# Side-chain swaps in a minibinder for D-alanyl-D-alanine dipeptidase

The target is D-alanyl-D-alanine dipeptidase from a Verrucomicrobiota bacterium.

Target sequence: MSRHLSLTIIFTAAMWTLETAQAANPQLVDIAMVDPTIVIDLRYATEHNVTGHALYPPGMRALVLPTVAQQLAGAQNYLKQFRYRLKIWDAYRPKEAQESLWKYASKDQYVANPEKGFGSMHSYGVSVDATLVDDWSQDASMPTKFDEFTPQAMLRYAGRDPLVKQHLTLLQVAMSRNNFYGLRVEWWHFTTADWKKYVPYWEDKQMSQTGESPSPKS

Starting binder sequence: MTEEEIKEKILKENPDIKKVEVEIIEQPDPDLLIITLDESYKPSNGKPVVMKLWIEKDDNLTGDSVSTIPDDGTEATLSQDSDGNITITVD

Every structure and binding outcome described here comes from computation, not from experimental measurement.

## Glutamine 27 to alanine

The first candidate changes the binder's glutamine 27 to alanine, and it underperforms the starting design in silico by a wide margin. In that design, which serves as the template, Gln27 sits in a loop, rests against the target's Tyr181 and hydrogen-bonds to the backbone of its Gly182. Alanine has neither the reach nor the amide for this job. The candidate cannot be placed reliably on the target, suggesting that Gln27 helps anchor the binder.

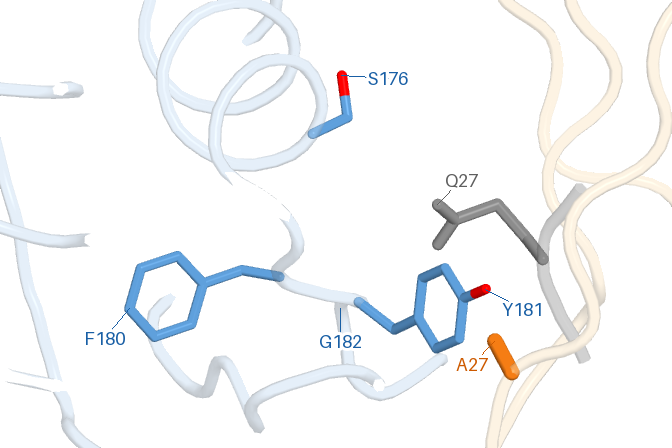
Glutamine 27 to alanine near the target's Ser176, Phe180, Tyr181 and Gly182, with the old side chain gray, the new one orange and target residues blue. Only one of the repeated predictions is pictured each time, with dashes for its possible hydrogen bonds; some don't hold up in repeat predictions, and the text doesn't count them.

## Glutamine 27 to glutamate, lysine 47 to aspartate and glutamate 56 to tyrosine

This candidate combines glutamine 27 to glutamate, lysine 47 to aspartate and glutamate 56 to tyrosine. The predicted effect is strongly negative. In the template, Gln27 meets the target's Tyr181 and Gly182, Lys47 reaches from a loop to the target's Phe82, and Glu56, on the third strand, forms a salt bridge with the target's Arg156. Glutamate lacks glutamine's hydrogen-bond donor, aspartate is a poor partner for an aromatic ring, and tyrosine carries no negative charge. No dependable model of the complex emerges, and the blame cannot be assigned to any one swap.

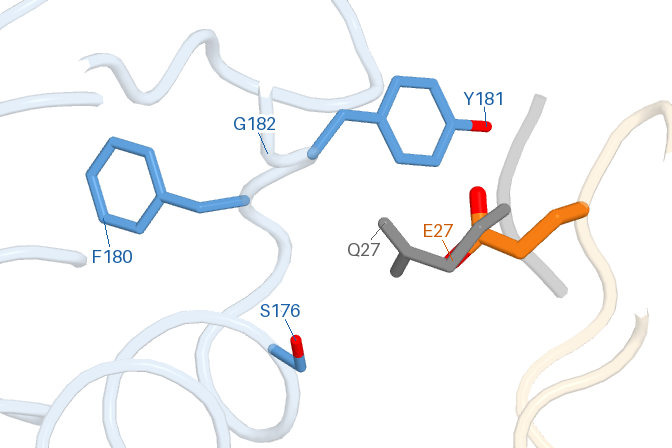
Glutamine 27 to glutamate, overlaid on the earlier design's pose, with the target's Ser176, Phe180, Tyr181 and Gly182.

## Isoleucine 34 to leucine

With isoleucine 34 changed to leucine, the candidate is expected to be a weaker binder. Ile34, on the binder's second strand, lies against Val173 and Arg177 of a target helix. Leucine is just as large and hydrophobic, yet it leaves the binder's placement uncertain. Shape may be what matters, since isoleucine branches nearer the backbone and is generally more at home in a strand.

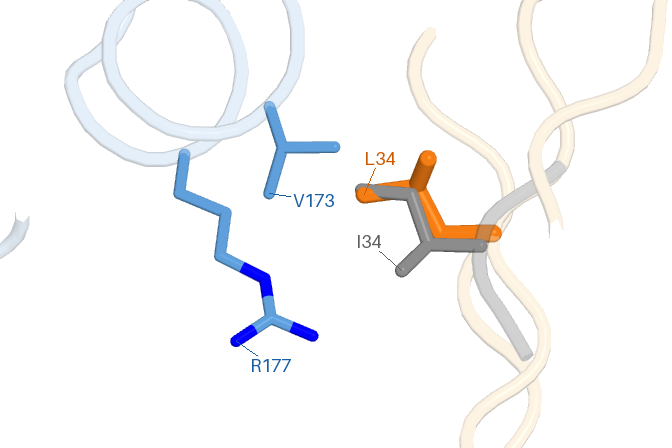
Isoleucine 34 to leucine beside the target's Val173 and Arg177.

## Glutamate 56 to threonine

Swapping glutamate 56 to threonine has a large negative predicted effect. Short, neutral threonine cannot reproduce the salt bridge to the target's Arg156, and the prediction settles on no trustworthy arrangement. Losing a negative charge near that arginine is a plausible cause. The starting design remains the template.

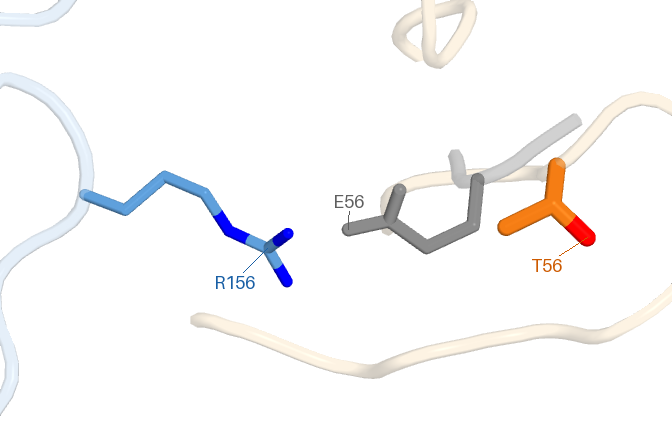
Glutamate 56 to threonine, superimposed on the earlier design's pose, with the target's Arg156.

## Threonine 62 to serine

The swap of threonine 62 to serine yields a candidate that greatly outperforms the template in silico. Thr62, on the fourth strand, makes no consistent contact with the target, and Ser62 only grazes the target's Arg156. Elsewhere, the binder's Gln27 gains a hydrogen bond to the target's Ser176 and its Val66 meets the target's Thr169, while its Asp64 loses a salt bridge to Arg156. Removing a methyl group may let the binder settle differently, although the local contact hardly explains so large a gain. Ser62 is carried forward in the new template.

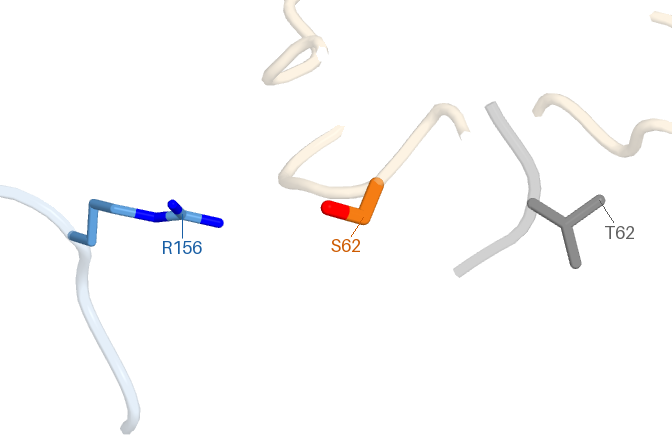
Threonine 62 to serine near the target's Arg156, with the old binder overlaid on the new pose.

## Lysine 47 to alanine

Changing lysine 47 to alanine has a positive predicted effect. In the current template, this loop lysine lies against the target's Arg83, bringing like charges together. Alanine touches the target's Phe82 instead. Trading possible repulsion for a small nonpolar contact could explain the gain, which comes even though the binder's Gln27 loses its hydrogen bond to the target's Ser176. The template now holds both Ser62 and Ala47.

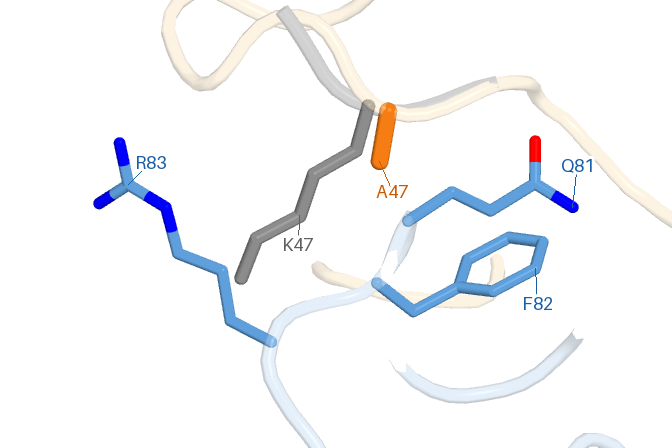
Lysine 47 to alanine alongside the target's Gln81, Phe82 and Arg83.

## Proline 30 to methionine

A candidate with proline 30 changed to methionine performs about as well as the template in silico. The loop proline only brushes the target's Arg156, whereas the longer methionine lies against it. The binder's Gln27 also gains hydrogen bonds to the target's Ser176 and to the backbone of Phe180 and Gly182. However, the binder's Ser62 loses a hydrogen bond to Arg156, and its Lys52 and Asp64 lose contact with the target's Gln172 and Lys165, respectively. Gains and losses appear to cancel, and Pro30 stays.

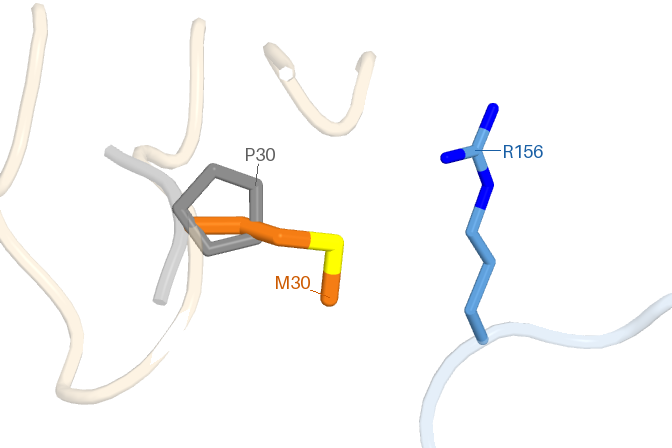
Proline 30 to methionine next to the target's Arg156.

## Isoleucine 34 to tyrosine

Replacing the side chain at another site, isoleucine 34 to tyrosine, gives what is expected to be a much weaker binder. A broad ring with a polar tip takes the place of the compact group that meets the target's Val173 and Arg177, and no convincing complex is predicted. Together with the leucine result, this suggests a close fit with little tolerance for other shapes.

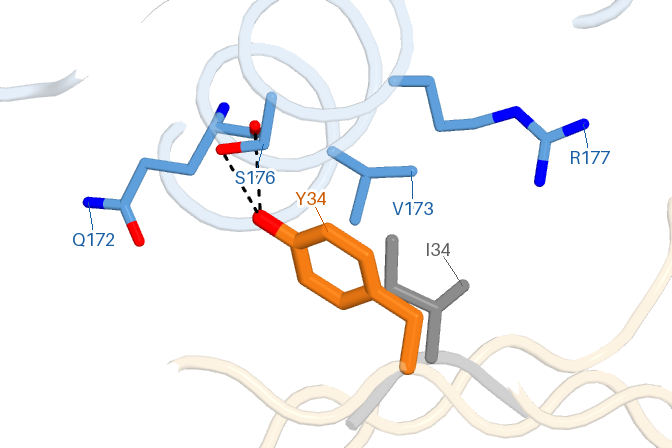
Isoleucine 34 to tyrosine with the target's Gln172, Val173, Ser176 and Arg177.

## Glutamate 23 to lysine, isoleucine 34 to lysine and lysine 52 to arginine

Made together, glutamate 23 to lysine, isoleucine 34 to lysine and lysine 52 to arginine cause the candidate to underperform badly in silico. In the template, Glu23 on the first strand forms a salt bridge with the target's Arg177, which Ile34 also touches. Lys52, on the third strand, lies along the target's Thr169, Gln172 and Val173 and hydrogen-bonds to Gln172. The new lysines would bring positive charge toward Arg177, and arginine would add bulk against the helix. Any of these could contribute, but the bound arrangement is too uncertain to interpret and the swaps cannot be separated.

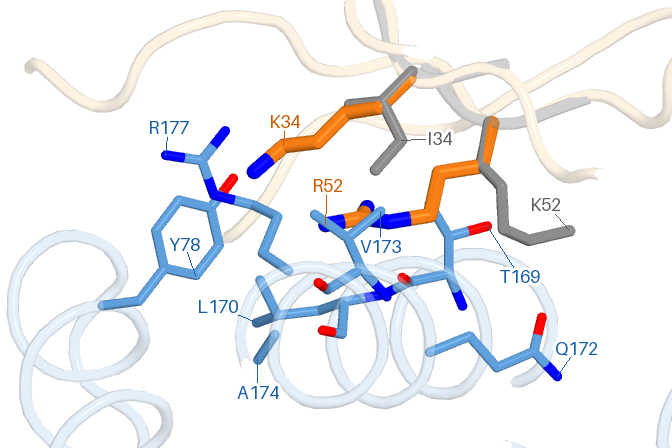
Lysine 52 to arginine and isoleucine 34 to lysine, overlaid on the earlier design's pose, with the target's Tyr78, Thr169, Leu170, Gln172, Val173, Ala174 and Arg177.

## Isoleucine 34 to arginine

For isoleucine 34 to arginine, the predicted effect is sharply negative. A long, charged side chain replaces the hydrophobic contact with the target's Val173 and Arg177, and the binder again finds no reliable position. Repulsion from Arg177 may add to the cost, but the uncharged replacements also lose ground, so isoleucine's particular shape is the likelier common thread.

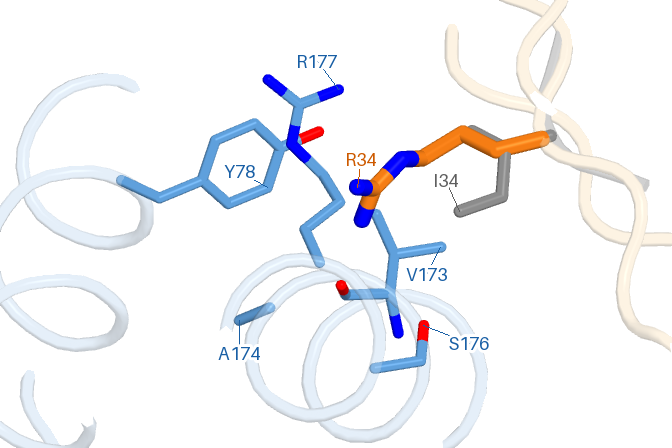
Isoleucine 34 to arginine, superimposed on the earlier design's pose, with the target's Tyr78, Val173, Ala174, Ser176 and Arg177.

## Proline 48 to lysine

The candidate carrying proline 48 to lysine underperforms in silico. Pro48 sits in a loop against the target's Gln81 and Phe82. Lysine keeps the Phe82 contact and hydrogen-bonds to Gln81, while the binder's Gln27 regains its bond to the target's Ser176. Yet the binder's Ala47 parts from Phe82, and its Ile34 from the target's Arg177. Proline's rigidity may hold the loop in a useful shape, and the added hydrogen bonds apparently do not make up for the lost packing. Pro48 is retained.

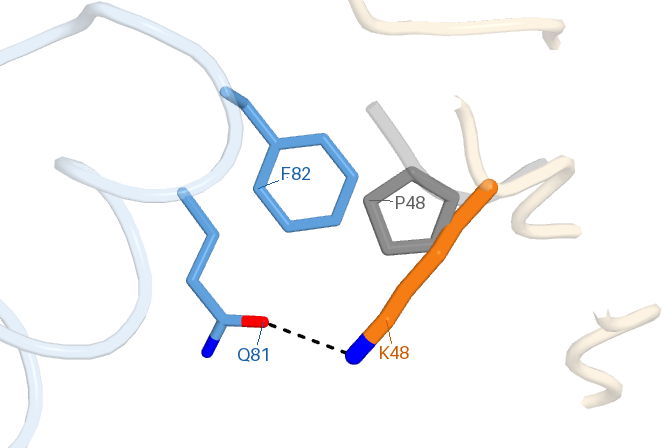
Proline 48 to lysine beside the target's Gln81 and Phe82.

## Lysine 52 to glutamate

Changing lysine 52 to glutamate is expected to make a far weaker binder. Lysine's long chain runs along the target's Thr169, Gln172 and Val173, and its amino group can donate a hydrogen bond to Gln172. Glutamate is shorter and oppositely charged, and with it the complex cannot be modelled with confidence. The site may favor a long chain with a positive tip.

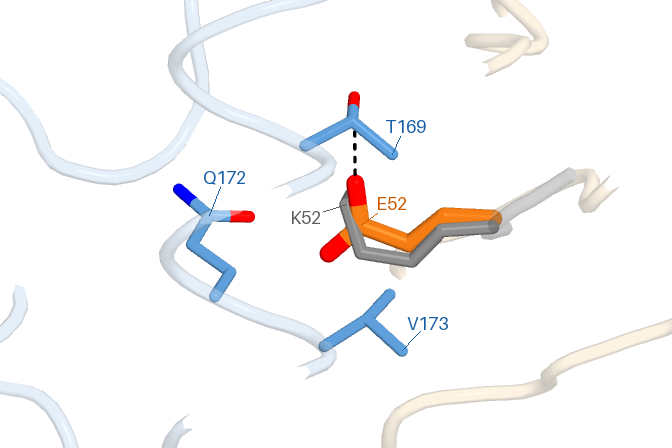
Lysine 52 to glutamate with the target's Thr169, Gln172 and Val173.

## Valine 66 to serine

The predicted effect of valine 66 to serine is essentially neutral. In this template, the loop valine touches the target's Gln166. Serine keeps that contact and also meets the target's Thr169. Both partners are polar, which may be why a small hydroxyl side chain serves as well as a hydrophobic one. The template keeps Val66.

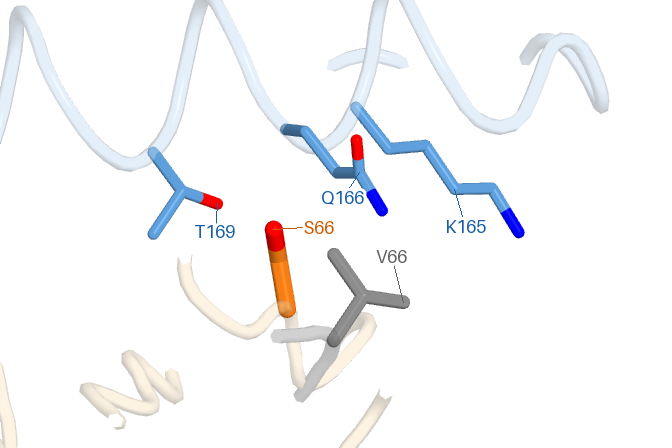
Valine 66 to serine near the target's Lys165, Gln166 and Thr169.

## Glutamate 23 to glutamine, glutamate 56 to aspartate and isoleucine 69 to alanine

A candidate combining glutamate 23 to glutamine, glutamate 56 to aspartate and isoleucine 69 to alanine outperforms the template in silico. Gln23 replaces the salt bridge to the target's Arg177 with a hydrogen bond. Asp56 keeps its negative charge but loses the salt bridge to the target's Arg156 and has no persistent partner. In a loop, Ile69 rests against the target's Tyr84, whereas Ala69 only skims the target's Gln166.

These local contacts look weaker, but others appear. The binder's Gln27 hydrogen-bonds to the backbone of the target's Phe180 and Gly182, and the backbone of its Asp29 bonds to the target's Arg184. The binder may be seated better along that stretch, though no single swap can take the credit. The salt bridge from position 56 is evidently dispensable in this combination. All three swaps enter the template.

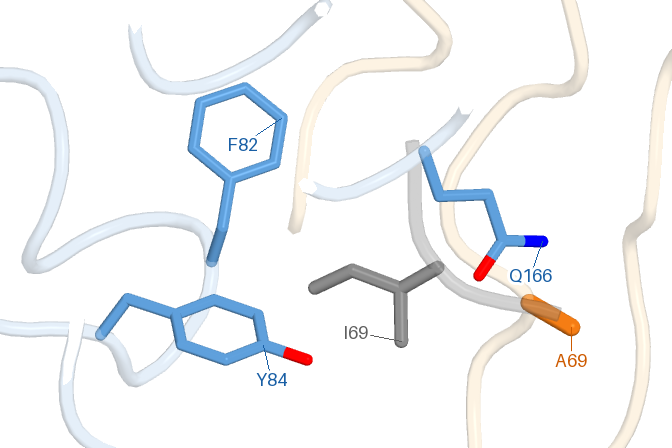
Isoleucine 69 to alanine with the target's Phe82, Tyr84 and Gln166.

## Lysine 52 to leucine

With lysine 52 changed to leucine, the candidate is expected to be a weaker binder. Lys52 now touches the target's Thr169, while leucine lies against the target's Gln172 and Val173. The binder's Ile25 loses contact with the target's Arg177, and its Gln27 loses its hydrogen bonds to the backbone of the target's Phe180 and Gly182. As with glutamate, a shorter side chain without a positive tip seems to position the binder less well. Lys52 stays.

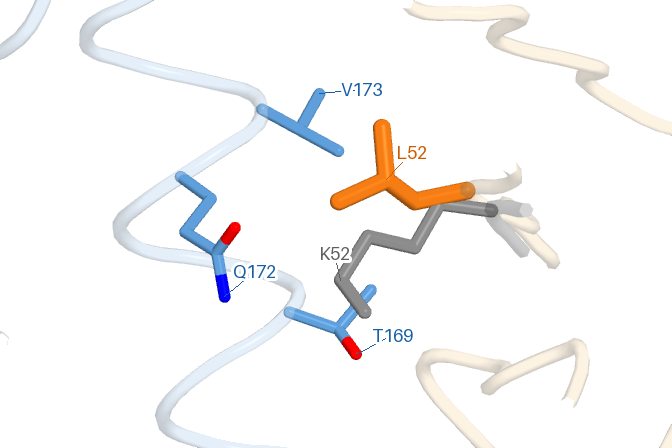
Lysine 52 to leucine beside the target's Thr169, Gln172 and Val173.

## The final design

The best design overall carries threonine 62 to serine, lysine 47 to alanine, glutamate 23 to glutamine, glutamate 56 to aspartate and isoleucine 69 to alanine. It far outperforms the starting design in silico, and its interface is predicted with confidence.

Final binder sequence: MTEEEIKEKILKENPDIKKVEVQIIEQPDPDLLIITLDESYKPSNGAPVVMKLWIDKDDNLSGDSVSTAPDDGTEATLSQDSDGNITITVD

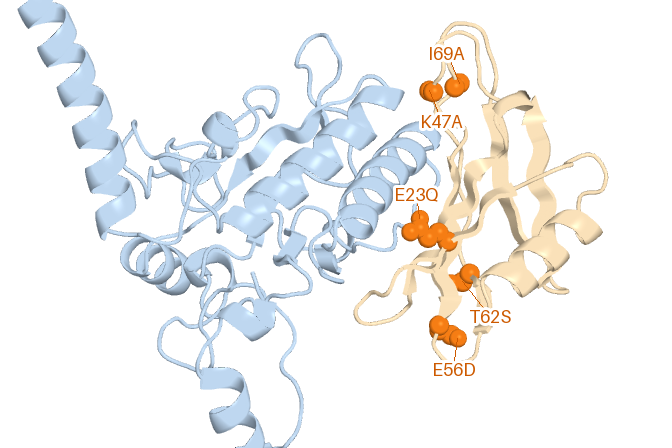
The whole final complex, with the target pale blue, the binder pale orange and side chains that differ from the start as orange spheres.

## What the target wants from a binder

Along the target helix running through Thr169, Val173 and Arg177, the predictions favor isoleucine at binder position 34 and lysine at 52. The binder's Ile25 and Val50 add nonpolar contacts, and its Gln23 hydrogen-bonds to Arg177. Just beyond the helix, they favor glutamine at binder position 27, whose amide can bond to the backbone of the target's Phe180 and Gly182.

Near the target's Phe82, the favored binder residues are a small, nonpolar Ala47 and a rigid Pro48. Around the target's Arg156, the binder's Trp54 and Pro30 provide packing, its small Ser62 offers a hydrogen bond, and position 56 stays acidic in every favored design. The binder's Asp64 pairs with the target's Lys165, while positions 30 and 66 tolerate the alternatives tried.

The predictions argue against reshaping Ile34, trimming Gln27, putting glutamate or leucine at 52, putting threonine at 56, or placing lysine at 47 or 48. They also favor judging each swap across the whole interface, because a new local contact can come at the expense of others farther away.